The target is the cyanophage baseplate Pam3 plug gp18 domain-containing protein.

Target sequence: MATNIRVDGDIYNQTRDFTFDGVVYILNIRWNDSALIRGANNSGWMVTLADKDLYQQEGLSENSIILASQKLMHNQNIFENFYYLNIPTGALVAFDTEGNGDKEVTKYNFGEERRYQLKYFSKTEFDELNQELFGVS

Starting nanobody, numbered sequentially along the chain: QVQLVESGGGLVQAGGSLRLSCAASGSVRSSSLRGWYRQAPGKQRELVAAITSKRRTEYADSVKGRFTISRDNAKNTVYLQMNSLKPGDTAVYYCNLLYWDGNRLGNYWGQGTQVTVSS

A model of the two together, with the target as the first chain:
Amino acid sequence: MATNIRVDGDIYNQTRDFTFDGVVYILNIRWNDSALIRGANNSGWMVTLADKDLYQQEGLSENSIILASQKLMHNQNIFENFYYLNIPTGALVAFDTEGNGDKEVTKYNFGEERRYQLKYFSKTEFDELNQELFGVS
Amino acid sequence: QVQLVESGGGLVQAGGSLRLSCAASGSVRSSSLRGWYRQAPGKQRELVAAITSKRRTEYADSVKGRFTISRDNAKNTVYLQMNSLKPGDTAVYYCNLLYWDGNRLGNYWGQGTQVTVSS
């Protein structure tokens, strides 16, 4: 059903190609340690999506980046509220493989064979997952 | 909060049949994806069958033609009909429910039901 995006949880800054719905994007996955930056609790795994062709020309830049540094929150769609950008139409989620409720994605529980794994649900799959809120009153 | 209750497991001879049921209760009346997974001792949990709200189905290759997943939305229940059972089907069977609650993807598991197939 959903596509599993293999992420090595021991690599804290990685960039790779990935195909979403037949379109190749650049996906950067990086741990940001906000403990080194006084202030908000912004520590987390960050995802940046970039245009493949522009990335080949410029690397990650103002021009190549489509969606910058989105924090992975457990079971949340990081594309939520960003579909006005040229991004995939489905949902990208740090998926809780253990289920039945949980807390946060941490530095050490995300990646291949870990509790939280990166998954992409096509638009069709994601639309079929939506709760039937309006029919249940 | 969603609760899943499996039933219908047990001991059966090879070649026999069992029907598993999974009733869902709680704040979610229906979901878009229901599934059955199994886990044998010393092995990873694996998908057996899944069914969407539009009744599209998927099966593991090892059970195609022998197992059938179905759903009764009025009872908020999914079923797994297991025919031509083999000793290799011995496992704890877990039902699964995935749904999007408007903000987060909910992933819920039942407690599991033991299926044992003797030769």

All structures and binding outcomes here are computer predictions, not laboratory measurements.

What happens if the nanobody's aspartate 101 is changed to glutamate? Asp101, in the CDR3 loop, only grazes the target's Gln131 and Leu133. The swap is predicted to be neutral, so the starting design remains the template that each mutant is built on and compared with. Glu101 finds no lasting partner, and a slightly longer acid probably matters little at the fringe of the interface.

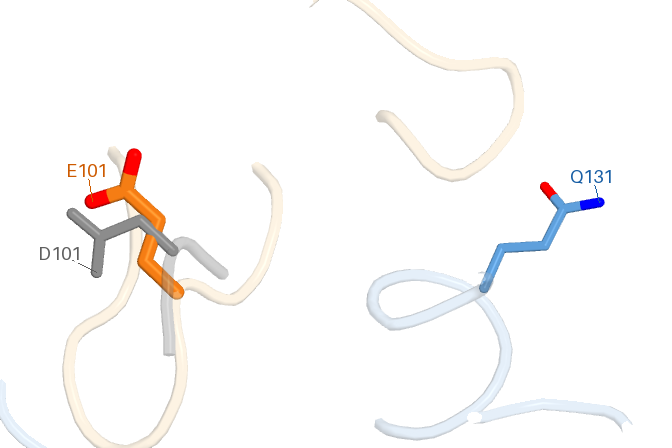
Aspartate 101 to glutamate near the target's Gln131, with the old side chain in gray, the new one in orange and target residues in blue. These views use one predicted model apiece and draw its polar contacts as dashes; the text counts only contacts that most of the models share.

How does arginine 104 to isoleucine fare? This CDR3 arginine hydrogen-bonds to the target's His74. The change is predicted to be strongly deleterious, and the mutant has no reliable docked position. Isoleucine's side chain cannot form hydrogen bonds, which may be part of the cost.

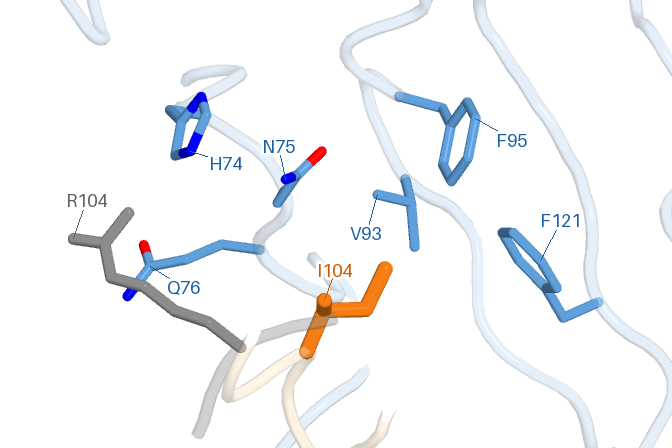
Arginine 104 to isoleucine, with the target's His74, Asn75 and Gln76.

What about tyrosine 99 to serine? Tyr99, also in CDR3, brushes the target's Leu129 and Gln131. This mutant is predicted to be neutral and is not kept. Ser99 still skims Leu129, while the nanobody's Leu33 loses its packing on that residue. The ring apparently adds little to the interface.

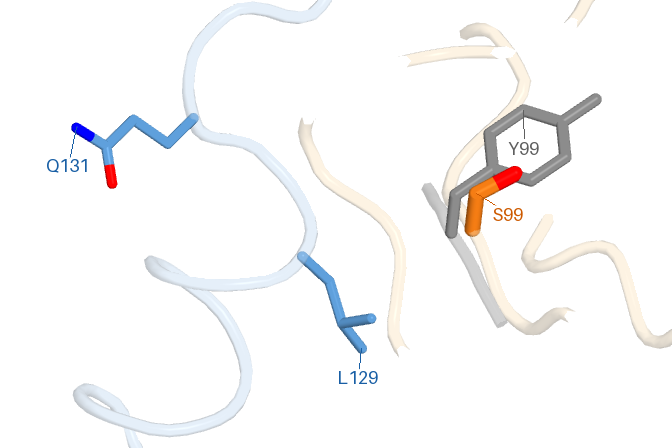
Tyrosine 99 to serine beside the target's Leu129 and Gln131.

What does leucine 105 to arginine do? In CDR3, Leu105 rests against the target's Asn75, Phe95 and Phe121, and its backbone hydrogen-bonds to Asn75. Arginine is predicted to be strongly deleterious, leaving the binding geometry uncertain. A long, charged side chain is probably a poor substitute for leucine against these oily rings.

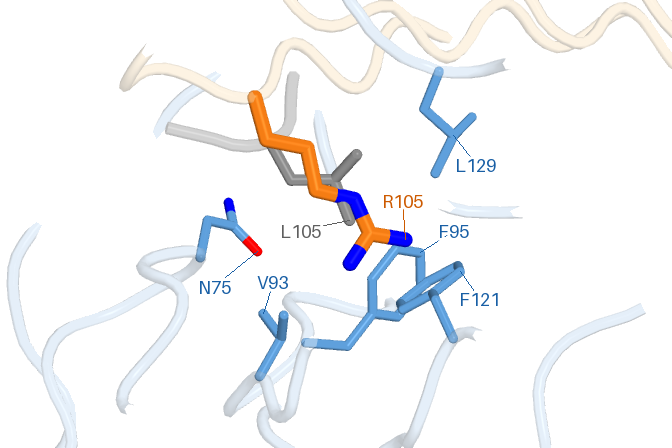
Leucine 105 to arginine, overlaid on the template's pose, with the target's Asn75, Phe95 and Phe121.

How does the design respond to threonine 52 to leucine? Thr52, in CDR2, lies against the target's Glu128. The swap is predicted to be deleterious, and no dependable pose emerges. A small polar residue plausibly suits this acidic neighbor better than a larger, purely hydrocarbon one.

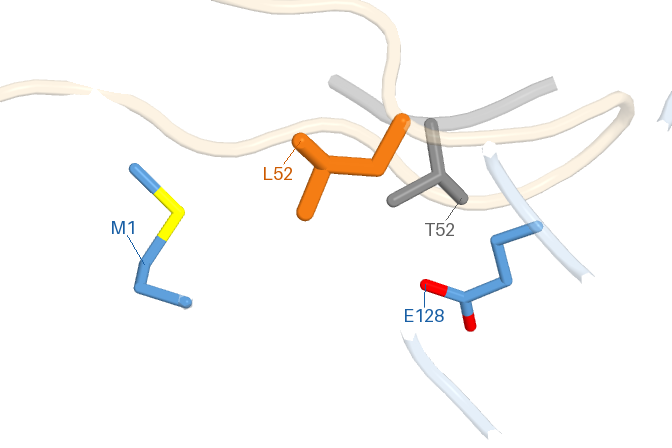
Threonine 52 to leucine near the target's Met1 and Glu128.

What comes of changing leucine 98 to phenylalanine? This CDR3 leucine packs against the target's Phe95. The mutant is predicted to be deleterious, and its placement on the target is unclear. Both side chains are hydrophobic, so shape is the likelier problem: a rigid ring may not fit where leucine does.

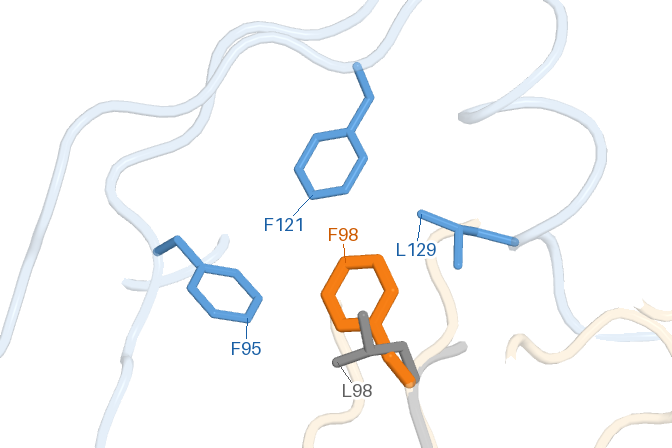
Leucine 98 to phenylalanine, superimposed on the template's pose, with the target's Phe95, Phe121 and Leu129.

What is the effect of glutamate 58 to glutamine? Glu58, in CDR2, leans on the target's Met1. Glutamine is predicted to be deleterious, with no trustworthy model of the complex. The swap keeps the shape and removes the charge, suggesting that the charge matters, although packing on Met1 does not explain why.

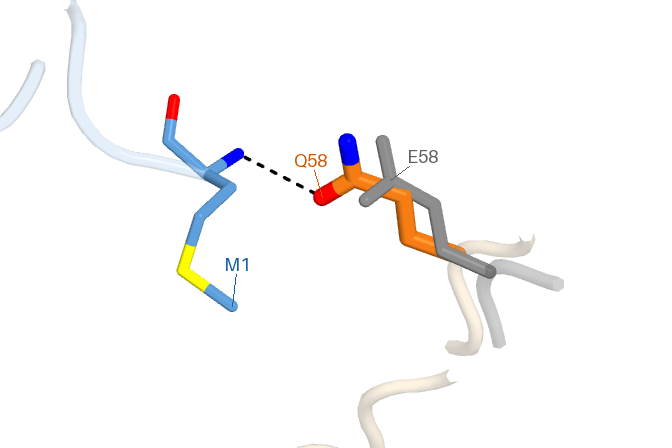
Glutamate 58 to glutamine next to the target's Met1.

And serine 32 to arginine? Ser32, in CDR1, makes only glancing contact with the target's Leu129. This swap is predicted to be strongly deleterious, and the nanobody no longer settles convincingly on the target. Arginine may simply need more room than there is, since a residue with little contact can still occupy a tight spot.

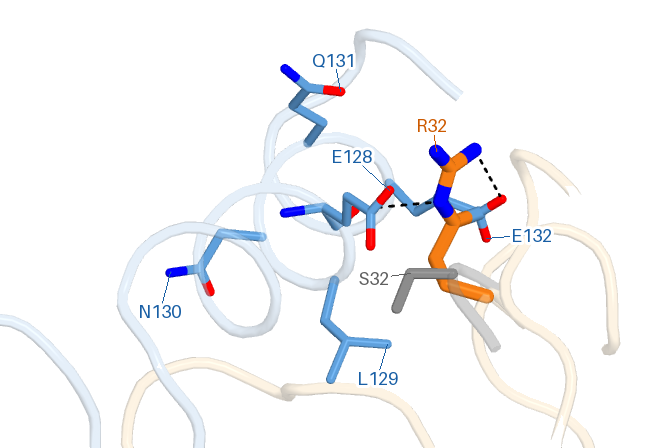
Serine 32 to arginine alongside the target's Glu128 through Glu132.

What if arginine 104 becomes tryptophan? The template still has the hydrogen bond from Arg104 to the target's His74. Tryptophan is predicted to be deleterious, and the pose is again in doubt. Neither it nor isoleucine offers arginine's flexible reach and charged, hydrogen-bonding tip, which this position seems to favor.

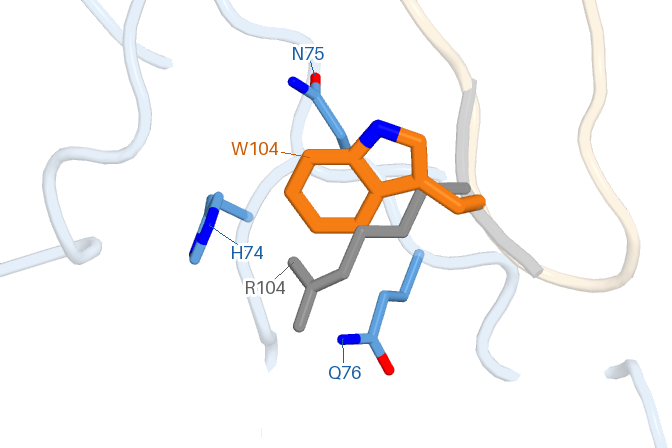
Arginine 104 to tryptophan, with the target's His74, Asn75 and Gln76.

Where does tryptophan 100 to serine lead? This large CDR3 side chain covers the target's Gln76, Asn77, Phe126, Leu129 and Asn130, while its backbone pairs with those of Leu129 and Gln131. The swap is predicted to be neutral, and the template is unchanged.

Ser100 gives up Gln76 and Asn77 but keeps the other contacts and adds a hydrogen bond to Asn130. The nanobody's Leu98 now reaches the target's Leu129, and its Leu105 reaches Val93 and Phe126. The intact backbone bonds and this extra packing probably make up for the missing rings.

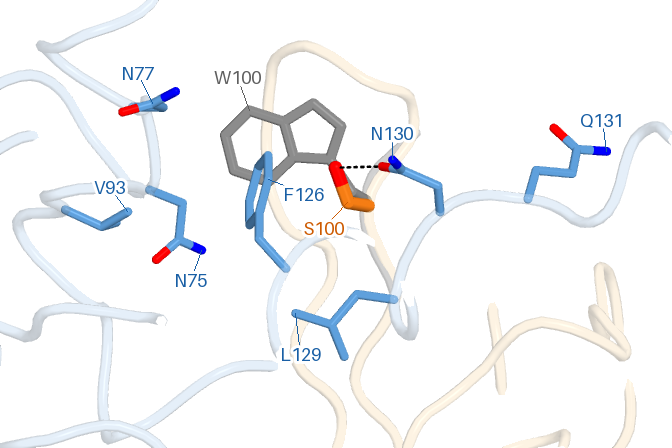
Tryptophan 100 to serine among the target's Asn77, Phe126, Leu129, Asn130 and Gln131.

How about tryptophan 100 to phenylalanine? Trp100 again starts out spanning the target's polar Gln76 and Asn77 and the helix bearing Phe126, Leu129 and Asn130. This change is predicted to be beneficial, and the mutant becomes the template.

Phe100 keeps the helix contacts and the backbone bond to Leu129, though not the one to Gln131. It trades Gln76 and Asn77 for Ala91, Val93 and Phe121 on the target's strands. The smaller, wholly nonpolar ring seems to fit this hydrophobic pocket better. Nearby, the nanobody's Gly102 gains a backbone hydrogen bond to the target's Asn130, and its Asn103 bonds to Asn77, while its Leu33 slips off Leu129.

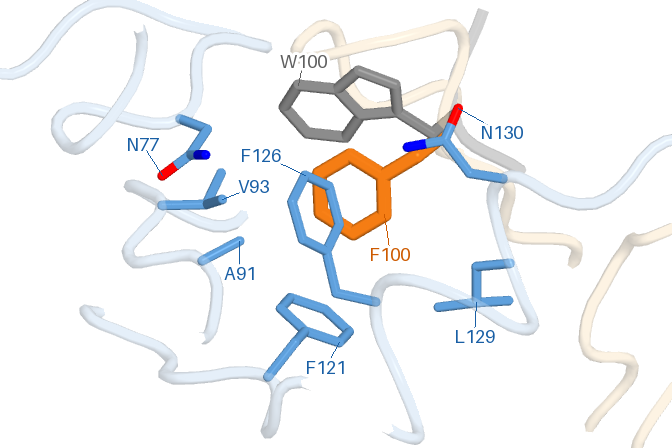
Tryptophan 100 to phenylalanine, with the target's Ala91, Val93, Phe121, Phe126 and Leu129.

What does glutamate 58 to methionine bring? The nanobody's Glu58 still sits against the target's Met1. The result is predicted to be strongly deleterious, with no credible docking. Placing one methionine by another might seem a natural match, but like glutamine it removes the acid. That again points to a role for the charge that the contacts do not reveal.

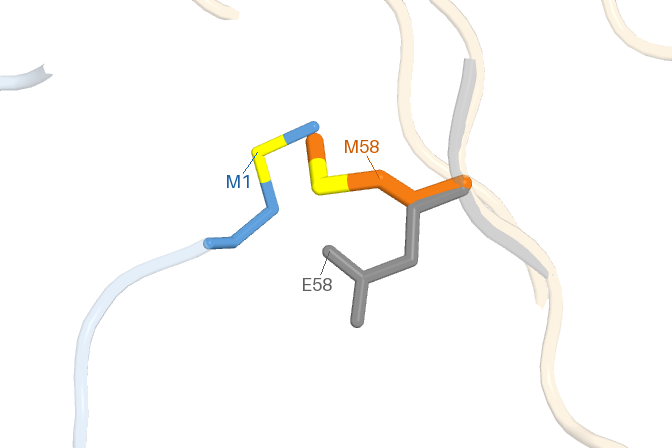
Glutamate 58 to methionine, placed on the template's pose, beside the target's Met1.

How does asparagine 103 to glutamine turn out? Asn103, in CDR3, hydrogen-bonds to the target's Asn77 through both backbone and side chain, and packs against Asn77 and Glu80. The swap is predicted to be strongly deleterious. Gln103 loses those contacts and merely brushes the target's Asn75 and Gln76, and the nanobody's Gln44 comes away from Glu113. The amide is the same, so the extra carbon probably spoils a precise hydrogen-bonding geometry.

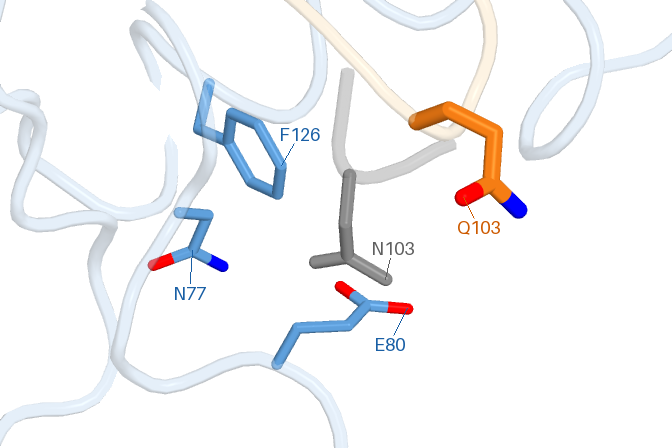
Asparagine 103 to glutamine near the target's Asn77, Glu80 and Phe126.

What follows from arginine 29 to leucine? Arg29, in CDR1, has no consistent contact with the target. Leucine is predicted to be deleterious. It only skims the target's Gln131, and although the nanobody's Asn103 gains a hydrogen bond to Glu80, its Gly102 loses the bond to Asn130, and its Glu58 and Trp109 leave Met1 and Thr97. Direct contacts at position 29 do not explain the result, but a positive charge may help near the target's acidic Glu132.

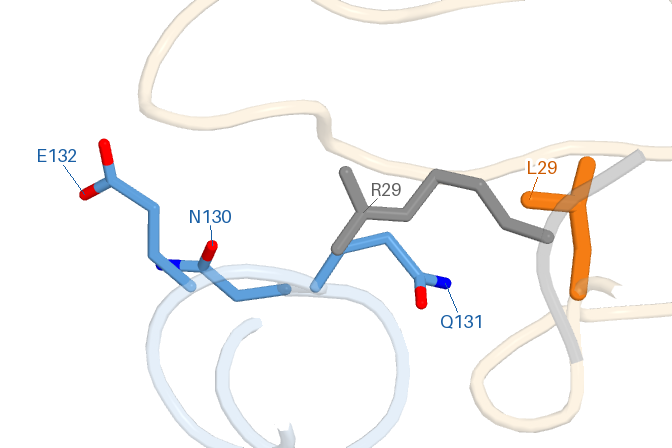
Arginine 29 to leucine, with the target's Asn130, Gln131 and Glu132.

What happens with leucine 33 to threonine? In the current template, this CDR1 leucine packs on the target's Met1. The swap is predicted to be beneficial and joins Phe100 in the template. Thr33 makes only faint contact with Met1 and Leu129, so new interactions do not account for the gain. A smaller side chain may ease crowding or better suit the loop's shape.

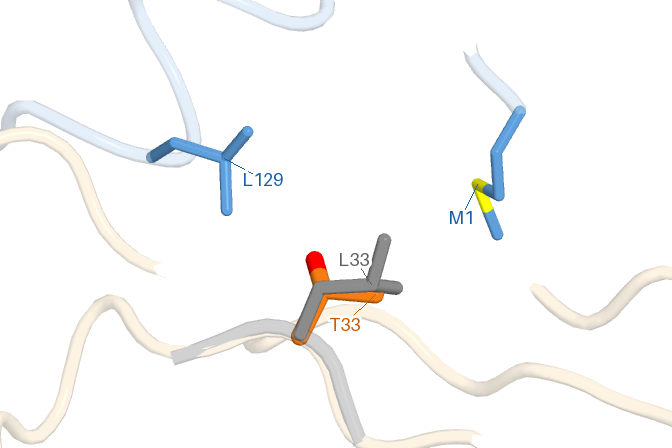
Leucine 33 to threonine near the target's Met1 and Leu129.

What about alanine 50 to asparagine? Ala50, in CDR2, is another neighbor packed against the target's Met1. The mutant is predicted to be neutral and is set aside. Asn50 hardly meets Met1. Elsewhere, the nanobody's Leu98 gains the target's Phe121, and its Trp109 loses contacts with Phe95 and Asp96 while replacing its Arg45 as a hydrogen-bond partner for the backbone of Thr97. These shifts appear to cancel out.

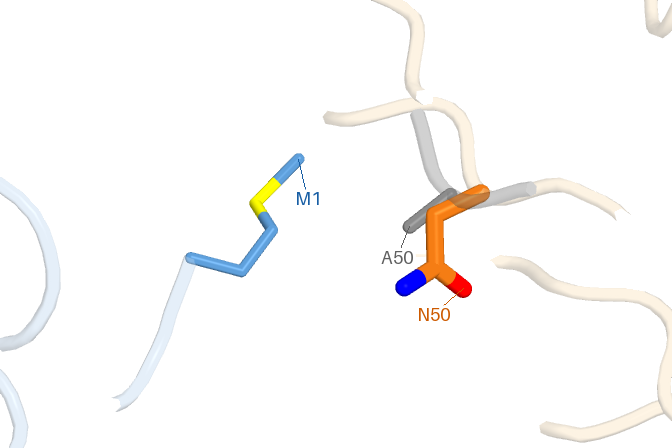
Alanine 50 to asparagine beside the target's Met1.

How does phenylalanine 100 to aspartate play out? The nanobody's Phe100 occupies the pocket formed by the target's Ala91, Val93, Phe121, Phe126, Leu129 and Asn130. Aspartate is predicted to be strongly deleterious, and no well-defined pose remains. Small, uncharged serine is tolerated here in place of tryptophan, so lost bulk is unlikely to be the whole story. The probable cost is taking a charge out of water and burying it among nonpolar side chains.

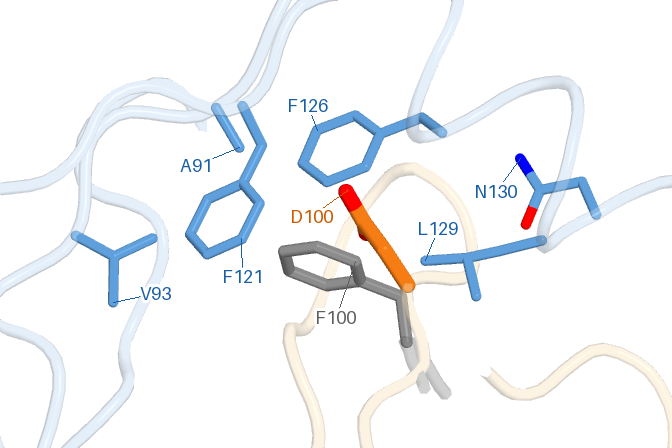
Phenylalanine 100 to aspartate, with the target's Ala91, Val93, Phe121, Phe126, Leu129 and Asn130.

What does asparagine 107 to aspartate do? Asn107, in CDR3, rests on the target's Phe95 and hydrogen-bonds to the backbone of Asp96. This swap is predicted to be beneficial and is carried forward.

Asp107 instead hydrogen-bonds to the target's Asn75, and it lies close to Asp96, a pairing of like charges that would normally be unfavorable. Farther away, the nanobody's Arg29 gains a hydrogen bond to the backbone of the target's Leu129 and packs on Phe134, and its Ser30 pairs backbones with Leu133. Its Thr52 loses a hydrogen bond to Glu128, and its Trp109 loses contacts with Asp96 and Glu98. The gain may come from the Asn75 bond together with a closer fit of CDR1.

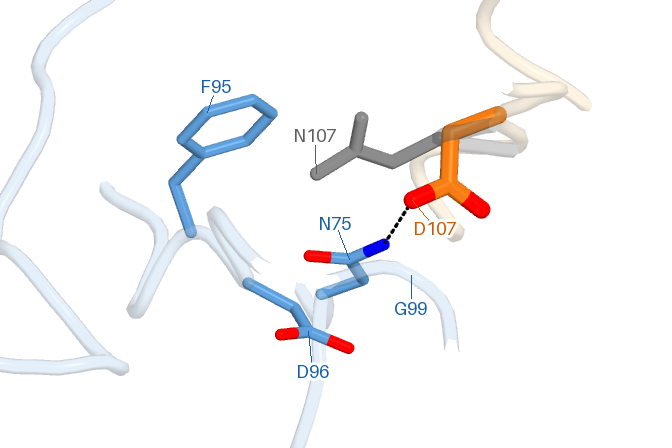
Asparagine 107 to aspartate among the target's Asn75, Phe95, Asp96 and Gly99.

The best design overall combines leucine 33 to threonine, tryptophan 100 to phenylalanine and asparagine 107 to aspartate. It is predicted to bind far better than the starting nanobody, with a confidently modelled interface.

Final sequence: QVQLVESGGGLVQAGGSLRLSCAASGSVRSSSTRGWYRQAPGKQRELVAAITSKRRTEYADSVKGRFTISRDNAKNTVYLQMNSLKPGDTAVYYCNLLYFDGNRLGDYWGQGTQVTVSS

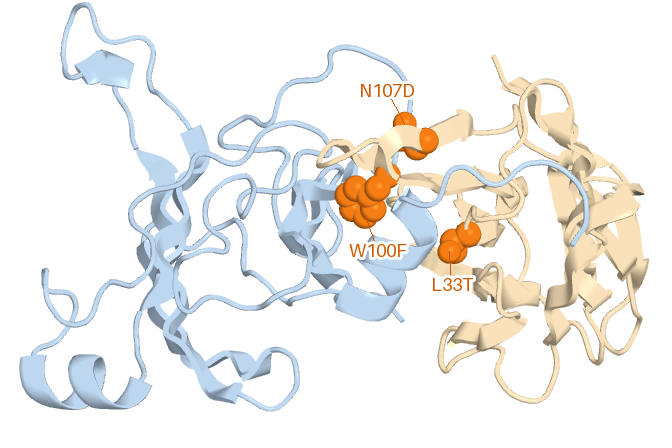
The final complex, with the target in pale blue, the nanobody in pale orange and the side chains that differ from the start as orange spheres.

So what does this target want from a binder? The predictions favor a hydrophobic core supplied by CDR3: phenylalanine at 100 in the pocket lined by the target's Ala91, Val93, Phe121, Phe126 and Leu129, and leucines at 98 and 105 against Phe95. Around that core they favor well-placed polar groups, with asparagine at 103 for the target's Asn77, aspartate at 107 for Asn75, and arginine at 104, which initially bonds to His74.

Outside CDR3, the modelled interface has the nanobody's Arg29 and Arg56 forming salt bridges with the target's Glu132 and Glu128, and its framework Tyr37 and Trp109 packing on Phe95, though only Arg29 among these is tested by a swap. The predictions also prefer small residues at the nanobody's positions 32, 33 and 52, and glutamate at 58, while 50, 99 and 101 tolerate the swaps tried. They argue against aspartate at 100 or arginine at 105, extra bulk at 32, 52 or 98, a longer amide at 103, and removing the charge at 29, 58 or 104.